The target is an Rrf2 family transcriptional regulator from Chitinophagaceae.

Target sequence: MINGRFATAIHILTLLGREEGISSGYIASSININPVLVRKEIGVLKEAGWIETKEGRSGGNALAVPPEKIRLSAIYKAIYSDGLFAHSKNLPNQHCPVGKKISHIMDAINTEAEKVLLQRFHSMTVKDLLEQV

Starting binder sequence: HPMTKKEKDKLLRRLALQLFAQIDKAGSLVDQLAAIPDVESPEFKATYREWEATVARIRELIQQMKDIMS

The predicted pose of the binder on its target:
């Protein structure tokens, strides 16, 4: 049900924890996500050092490190470098009290949500997700 | 009877996924509200009520997670 960059990254990494040497197209088909978006996220995960890609007939994508070395909190930070909800700091053209109220409430709940989520994710790894069936 | 560590971890994982989904929904609703020019329109008011319900659910999820982790 999560339709965000974090969920996409999780799906890519868990799939690569089960299968290696697979194309971005195969990954996109397997997780049913737009191939352009999957390639974009693979690029981010490669820059983070979690995915390696080999060219050629025997190539494809694979995890560059063991799944137990990939913390969910690190994935979160790589995807949301400005924080999980930083994009909601941009007020929708508000010249009225309604927009101010929405912005204030969103800032408050985003701060508290980020705190509890990072606390929960600090010890979880991709390996932990692979072991849940 | 208190939950075991394993039971707490399982519940926290489920709640975290729900919290992510509700935060995404709340953000999408704010984007929708920003796109509706008349704040007095029925469309704005209906979307605003849905946003309020989503915020309430987020607060509930946050509190449930805090209670388990405390």
């Amino acid at each position: 049900m999560i339709n965000g960059r974090f969920a996409t990254a999780i799906h890519i990494l868990t799939l690569l924890g089960r299968e290696e040497g697979i194309s971005s197209g195969y990954i996109a088909s397997s997780i049913n996500i737009n191939p352009v978006l999957v390639r974009k996220e693979i690029g981010v995960l490669k820059e983070a050092g979690w995915i390696e890609t080999k060219e050629g007939r025997s190539g494809g994508n694979a995890l560059a490190v063991p799944p137990e070395k990939i913390r969910l909190s690190a994935i979160y930070k790589a995807i949301y470098s400005d924080g999980l909800f930083a994009h909601s700091k941009n007020l929708p053209n508000q010249h009225c009290p309604v927009g101010k109220k929405i912005s204030h409430i969103m800032d408050a709940i985003n701060t508290e949500a980020e705190k509890v989520l990072l606390q929960r994710f600090h010890s979880m790894t991709v390996k932990d997700l692979l072991e849940q069936v | 009877h208190p939950m075991t560590k394993k039971e707490k971890d399982k519940l926290l994982r489920r709640l975290a996924l729900q919290l992510f989904a509700q935060i995404d929904k709340a953000g999408s609703l704010v984007d929708q509200l920003a796109a509706i020019p008349d704040v007095e329109s029925p469309e704005f008011k209906a979307t605003y009520r849905e946003w309020e319900a989503t915020v309430a659910r987020i607060r509930e999820l946050i509190q449930q997670m805090k209670d388990i982790m405390s």

All structures and binding outcomes here are computational predictions, and none has been measured.

Problem: The starting binder is the first baseline. Its A21, in helix 1, makes no steady contact with the target. What does the mutation A21N do?

Solution: The variant scores level with the baseline and is not kept. N21 finds no lasting partner either, which probably explains the indifference.

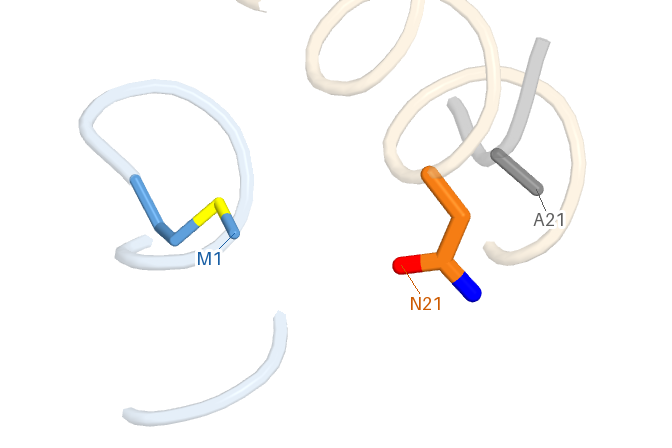
A21N is shown with target M1, with the old side chain in gray, the new one in orange and the target residue in blue. Only one of the repeated predictions is pictured each time, with dashes for its possible hydrogen bonds; a bond that most other predictions lack is treated as absent in the text.

Problem: In helix 2, binder I62 rests against target E112, A113 and V116. How does I62R fare?

Solution: It is predicted to bind more weakly, so isoleucine stays. R62 forms a salt bridge with target E112 and still meets V116, but leaves A113. The pose shifts, and hydrogen bonds to target R120 and Q132 disappear while one to K101 forms. A long, charged side chain may fit poorly where a compact, nonpolar one sat.

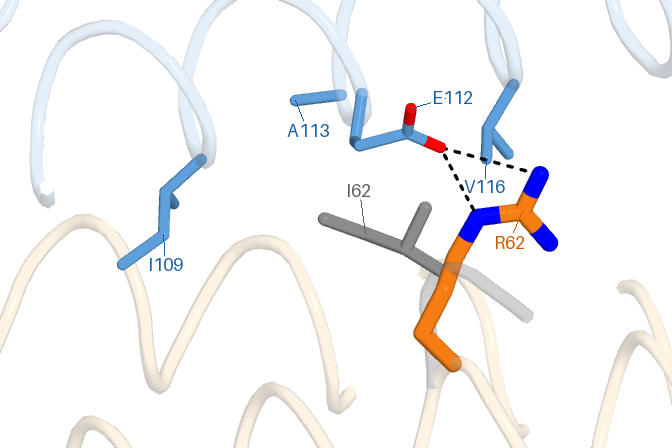
I62R is shown with target I109, E112, A113 and V116.

Problem: Binder V30, in helix 1, touches target I102 and M106. What follows from V30F?

Solution: Predicted binding is about the same, and valine remains. The ring adds target S88 and L91, while binder A34 loses target P92, so gain and loss may cancel.

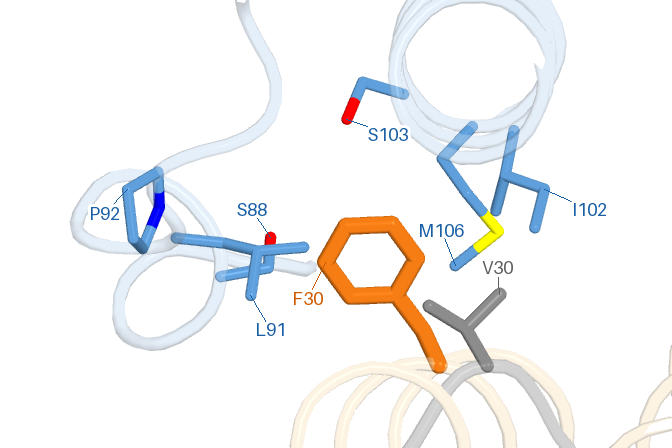
V30F appears among target S88, L91, P92, I102 and M106.

Problem: Binder L19, in helix 1, lies against target A113 and L117. Does L19W change anything?

Solution: By the score it is neither superior nor inferior, and the baseline stands. W19 meets target E112, A113 and V116 in a shifted pose. Contacts with target R120 and Q132 give way to others with D128, I109 and K101, apparently an even trade.

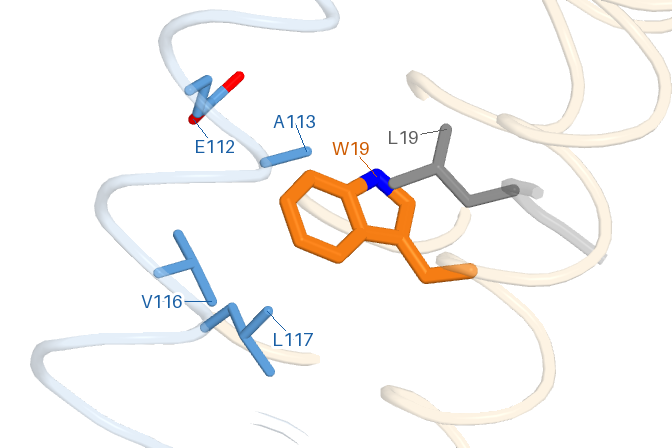
L19W is drawn beside target E112, A113, V116 and L117.

Problem: Binder R13, in helix 1, hydrogen-bonds to target Q132. What happens with R13H?

Solution: The two designs score alike, so arginine is retained. H13 preserves the bond and settles against target M124 and L129, while binder Y48 gains a hydrogen bond to target K101. The contacts do not explain why these additions bring no benefit.

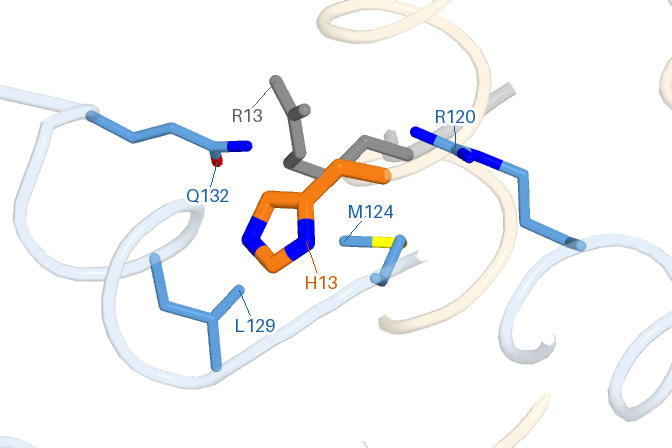
R13H is shown with target R120, M124, L129 and Q132.

Problem: Binder G27, in helix 1, only grazes target M106. How does G27M compare?

Solution: It is predicted to bind about as well and is set aside. Methionine reaches target F85, but binder I23 parts from target A113, perhaps offsetting the new nonpolar contact.

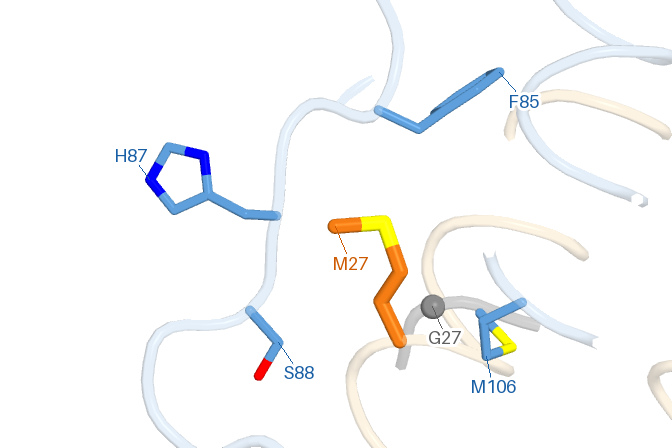
G27M appears with target F85, H87, S88 and M106.

Problem: Binder L17, in helix 1, has no consistent partner on the target. What comes of L17F?

Solution: The prediction hardly moves, and leucine stays. The larger ring also fails to engage the target, a likely reason. Elsewhere, binder M69 loses touch with target Q119.

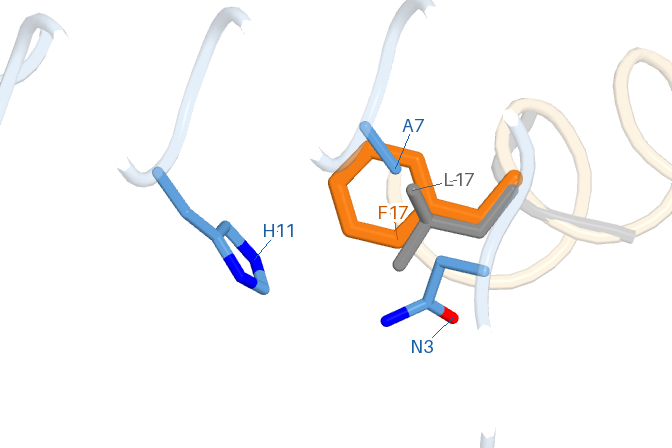
L17F is shown near target N3, A7 and H11, with the old binder laid onto the new pose.

Problem: Binder A26, in helix 1, sits against target M106. What is the effect of A26G?

Solution: The variant ties with the baseline and is not adopted. Without the methyl group, the residue merely brushes target M106, suggesting that this small contact contributes little.

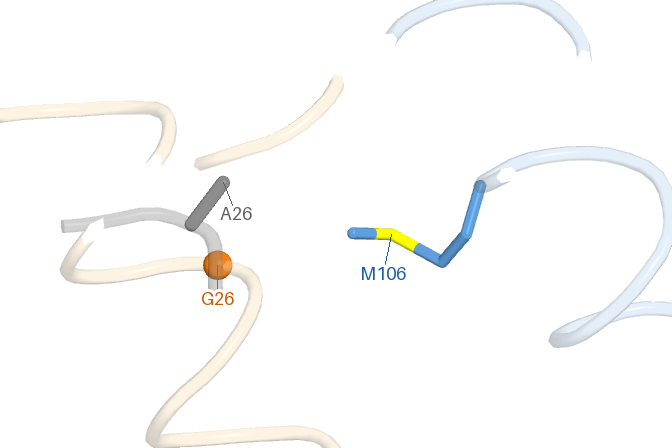
A26G is drawn next to target M106.

Problem: The baseline still has I62 against target E112, A113 and V116. How does I62V fare?

Solution: Predicted binding is essentially unchanged, and I62 remains. Valine holds the same partners, while binder V30 and D31 gain contacts with the target loop around K89. Unlike arginine, valine is branched and nonpolar, which may be what this site needs.

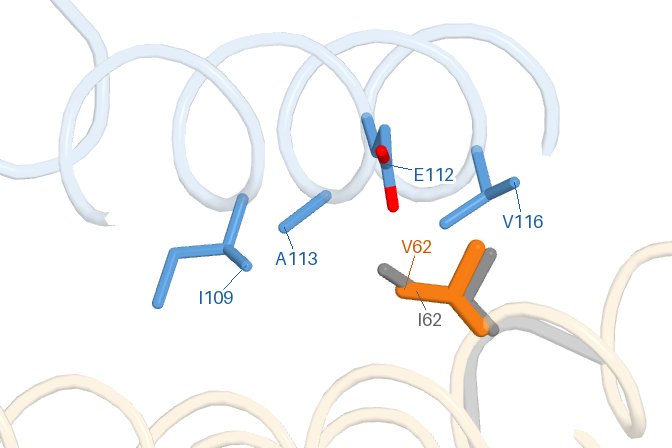
I62V appears among target I109, E112, A113 and V116.

Problem: Binder K66, in helix 2, forms a salt bridge with target E112. What does K66R do?

Solution: It scores on a par with the baseline, which keeps lysine. R66 only skims target E112 and V116, and binder R13 loses its hydrogen bond to target Q132. Neither polar link seems essential.

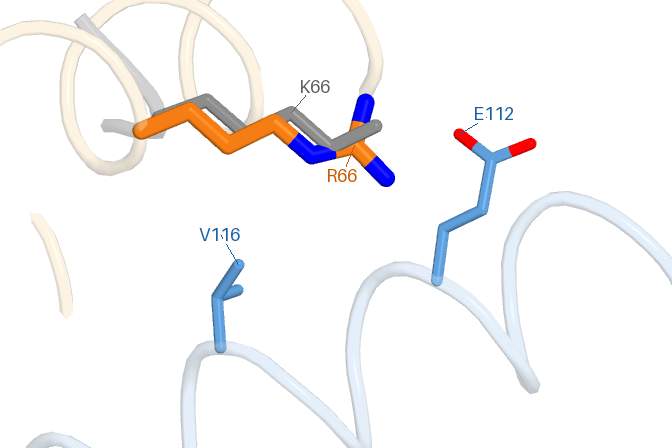
K66R is shown beside target E112 and V116.

Problem: Binder I23, in helix 1, contacts target F85 and A113. What follows from I23T?

Solution: The variant is predicted to bind no better or worse and is left behind. The smaller, polar threonine makes only glancing contact with target N110 and A113, so isoleucine was probably contributing little.

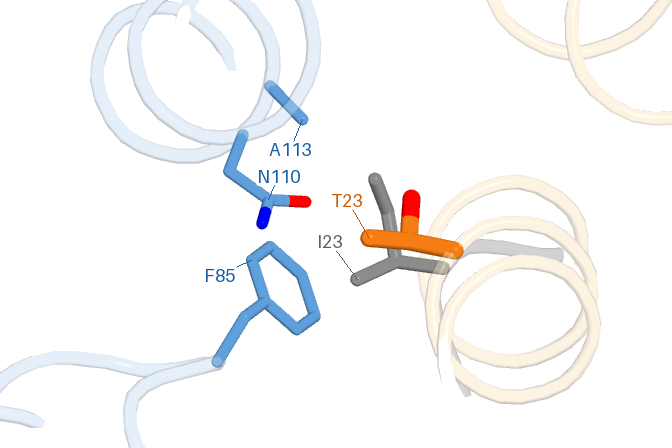
I23T is drawn with target F85, N110 and A113.

Problem: M69, in the binder's C-terminal loop, leans on target V116 and Q119. How does M69P compare?

Solution: It is superior by the score and becomes the baseline. P69 itself scarcely reaches target R120. In helix 1, however, binder K5 gains a salt bridge to target D128, binder K6 a hydrogen bond to the backbone of target E131, and binder D9 a contact with target M124. Earlier hydrogen bonds to target R120 and Q132 are lost, and binder I23 loosens from target A113. Proline restricts the backbone and may act indirectly, by changing how this end of the binder sits.

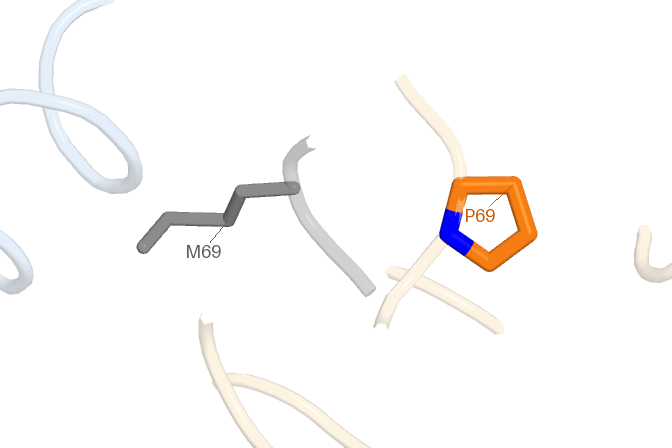
M69P is shown with the old binder laid onto the new pose and no target residue near enough to draw.

Problem: Binder M65, in helix 2, now touches target V116 and L117, and its backbone hydrogen-bonds to target R120. What happens with M65I?

Solution: It scores much like the new baseline, so methionine stays. I65 lets go of target L117 but keeps V116 and the backbone bond, which may be enough.

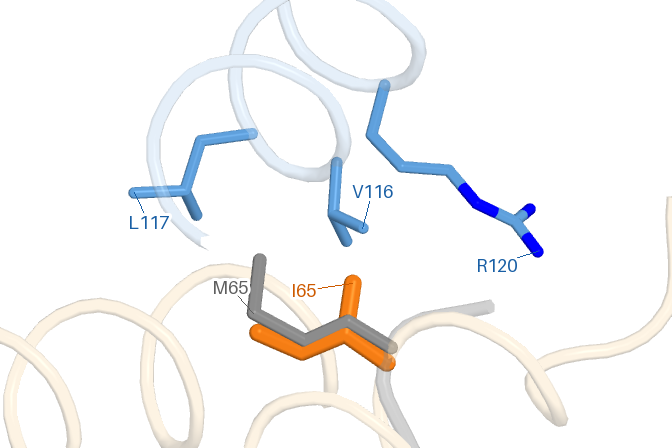
M65I appears beside target V116, L117 and R120.

Problem: Binder W51, in helix 2, covers target I102, I105 and M106. What is the effect of W51F?

Solution: Predicted binding holds steady, and the baseline is unchanged. F51 meets the same residues, so a smaller aromatic ring seems sufficient for this nonpolar patch.

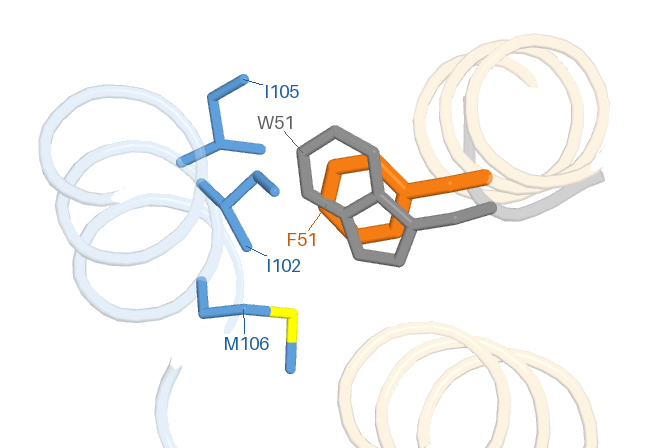
W51F is shown against target I102, I105 and M106.

Problem: Binder V30 still touches target I102 and M106. How does V30F fare with P69 in place?

Solution: Again it scores about even and is not kept. F30 adds target S88, N90, L91 and P92, and binder L17 reaches target A7. The contacts leave it unclear why the broader packing earns nothing.

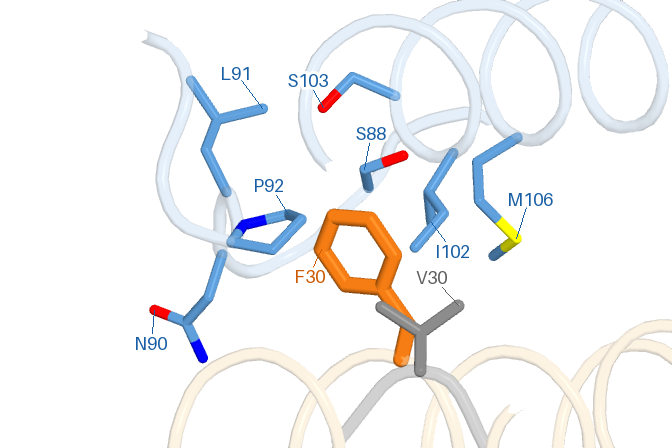
V30F is drawn among target S88, N90, L91, P92, I102 and M106.

Problem: Binder R59, in helix 2, lies along target I109. What comes of R59M?

Solution: The modelled complex is about as stable as before, and arginine remains. Methionine also meets target I109, suggesting that the contact depends on the side chain's carbon stem more than its charge.

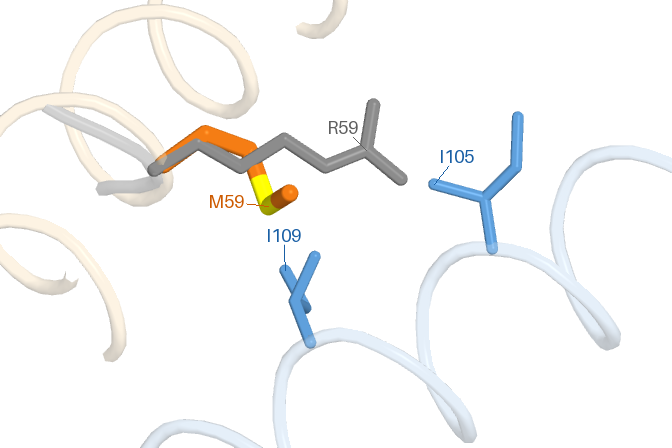
R59M appears with target I105 and I109.

Problem: In this baseline, binder I23 only brushes target I2, N110 and A113. What does I23F do?

Solution: It is predicted to stabilize the complex and joins M69P in the baseline. F23 nestles among target L84, M106, I109, N110 and A113. Binder R13 and V30 gain contacts, while binder L19 and I62 give some up. The ring probably fills a largely nonpolar hollow that isoleucine and threonine both leave open.

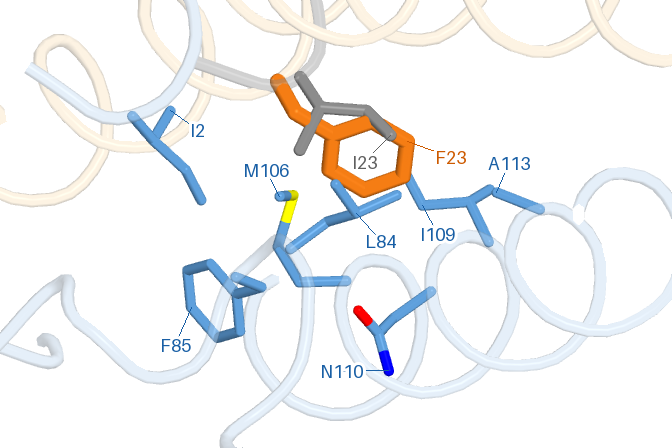
I23F is shown among target L84, F85, M106, I109, N110 and A113.

Problem: Binder R13 now rests on target L129. How does R13Y compare?

Solution: The variant is predicted to bind more tightly and takes over as the baseline. Y13 keeps target L129 and adds F6 and I10. Its broad ring likely suits this hydrophobic cluster better than charged arginine does. The smaller histidine did not engage target F6 or I10, though it was tried on an earlier baseline.

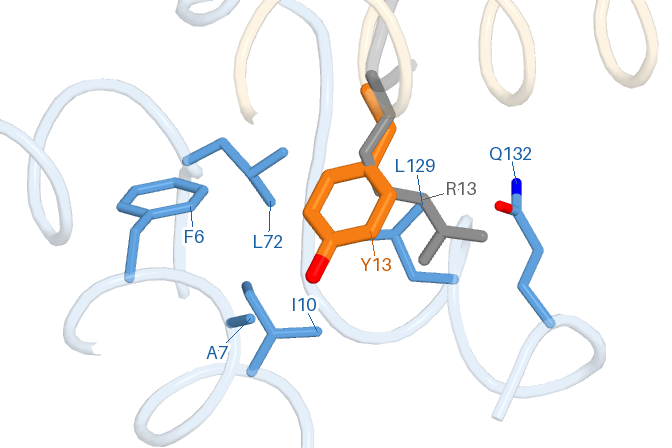
R13Y is drawn with target F6, A7, I10, L72, L129 and Q132.

Problem: Binder F20, in helix 1, is surrounded by target F6, Y76, Y80, L84 and L117. What follows from F20W?

Solution: It scores far below the baseline, so phenylalanine stays. W20 trades target Y80 and L84 for I2, N3 and F121. Despite new contacts with target M1 and Q132, the binder also loses those of its L17 with target A7 and its V30 with target F85. The bulkier indole may be too large to sit in the pocket as phenylalanine does.

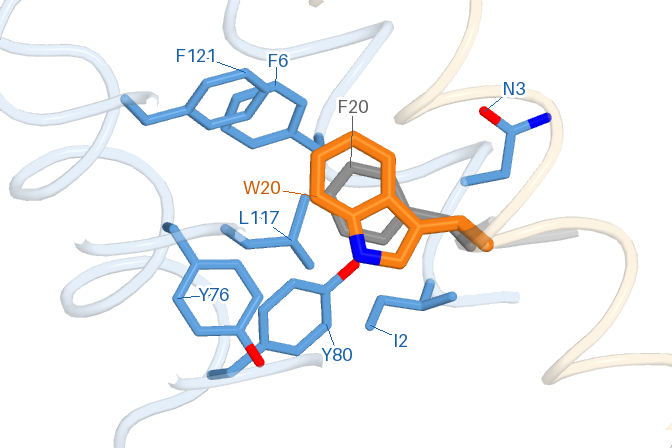
F20W appears among target I2, N3, F6, Y76, Y80, L117 and F121.

The best design overall is R13Y+I23F+M69P, which is predicted to bind far better than the start and has a confidently modelled interface.

Final binder sequence: HPMTKKEKDKLLYRLALQLFAQFDKAGSLVDQLAAIPDVESPEFKATYREWEATVARIRELIQQMKDIPS

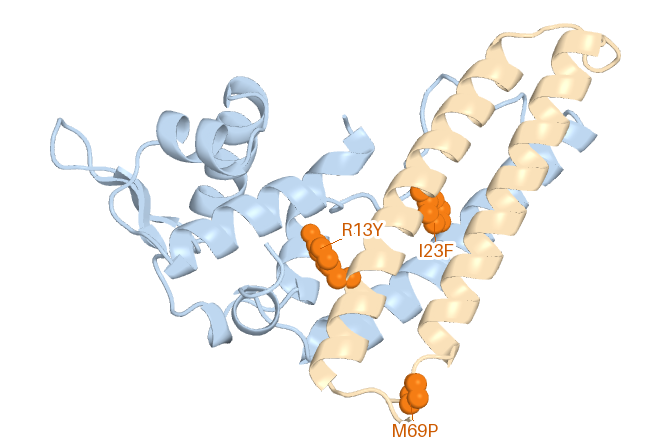
The whole final complex is shown with the target in pale blue, the binder in pale orange and the side chains that differ from the start as orange spheres.

The predictions favor a binder that lays a largely nonpolar face of two helices along this target. Helix 1 calls for aromatic rings of suitable size: Y13 against target F6, I10 and L129, F20 in the pocket around target Y76, Y80 and L84, and F23 between target L84, M106 and I109. On helix 2, tryptophan or phenylalanine serves at position 51, and isoleucine or valine at 62. Proline is favored at binder position 69, probably for its effect on the backbone.

The predictions argue against tryptophan at binder position 20 and arginine at 62, even though the latter makes a salt bridge. They show no reward for the bulkier side chains tried at binder positions 17, 19, 27 and 30, so added size seems useful mainly where it fills an open hydrophobic site.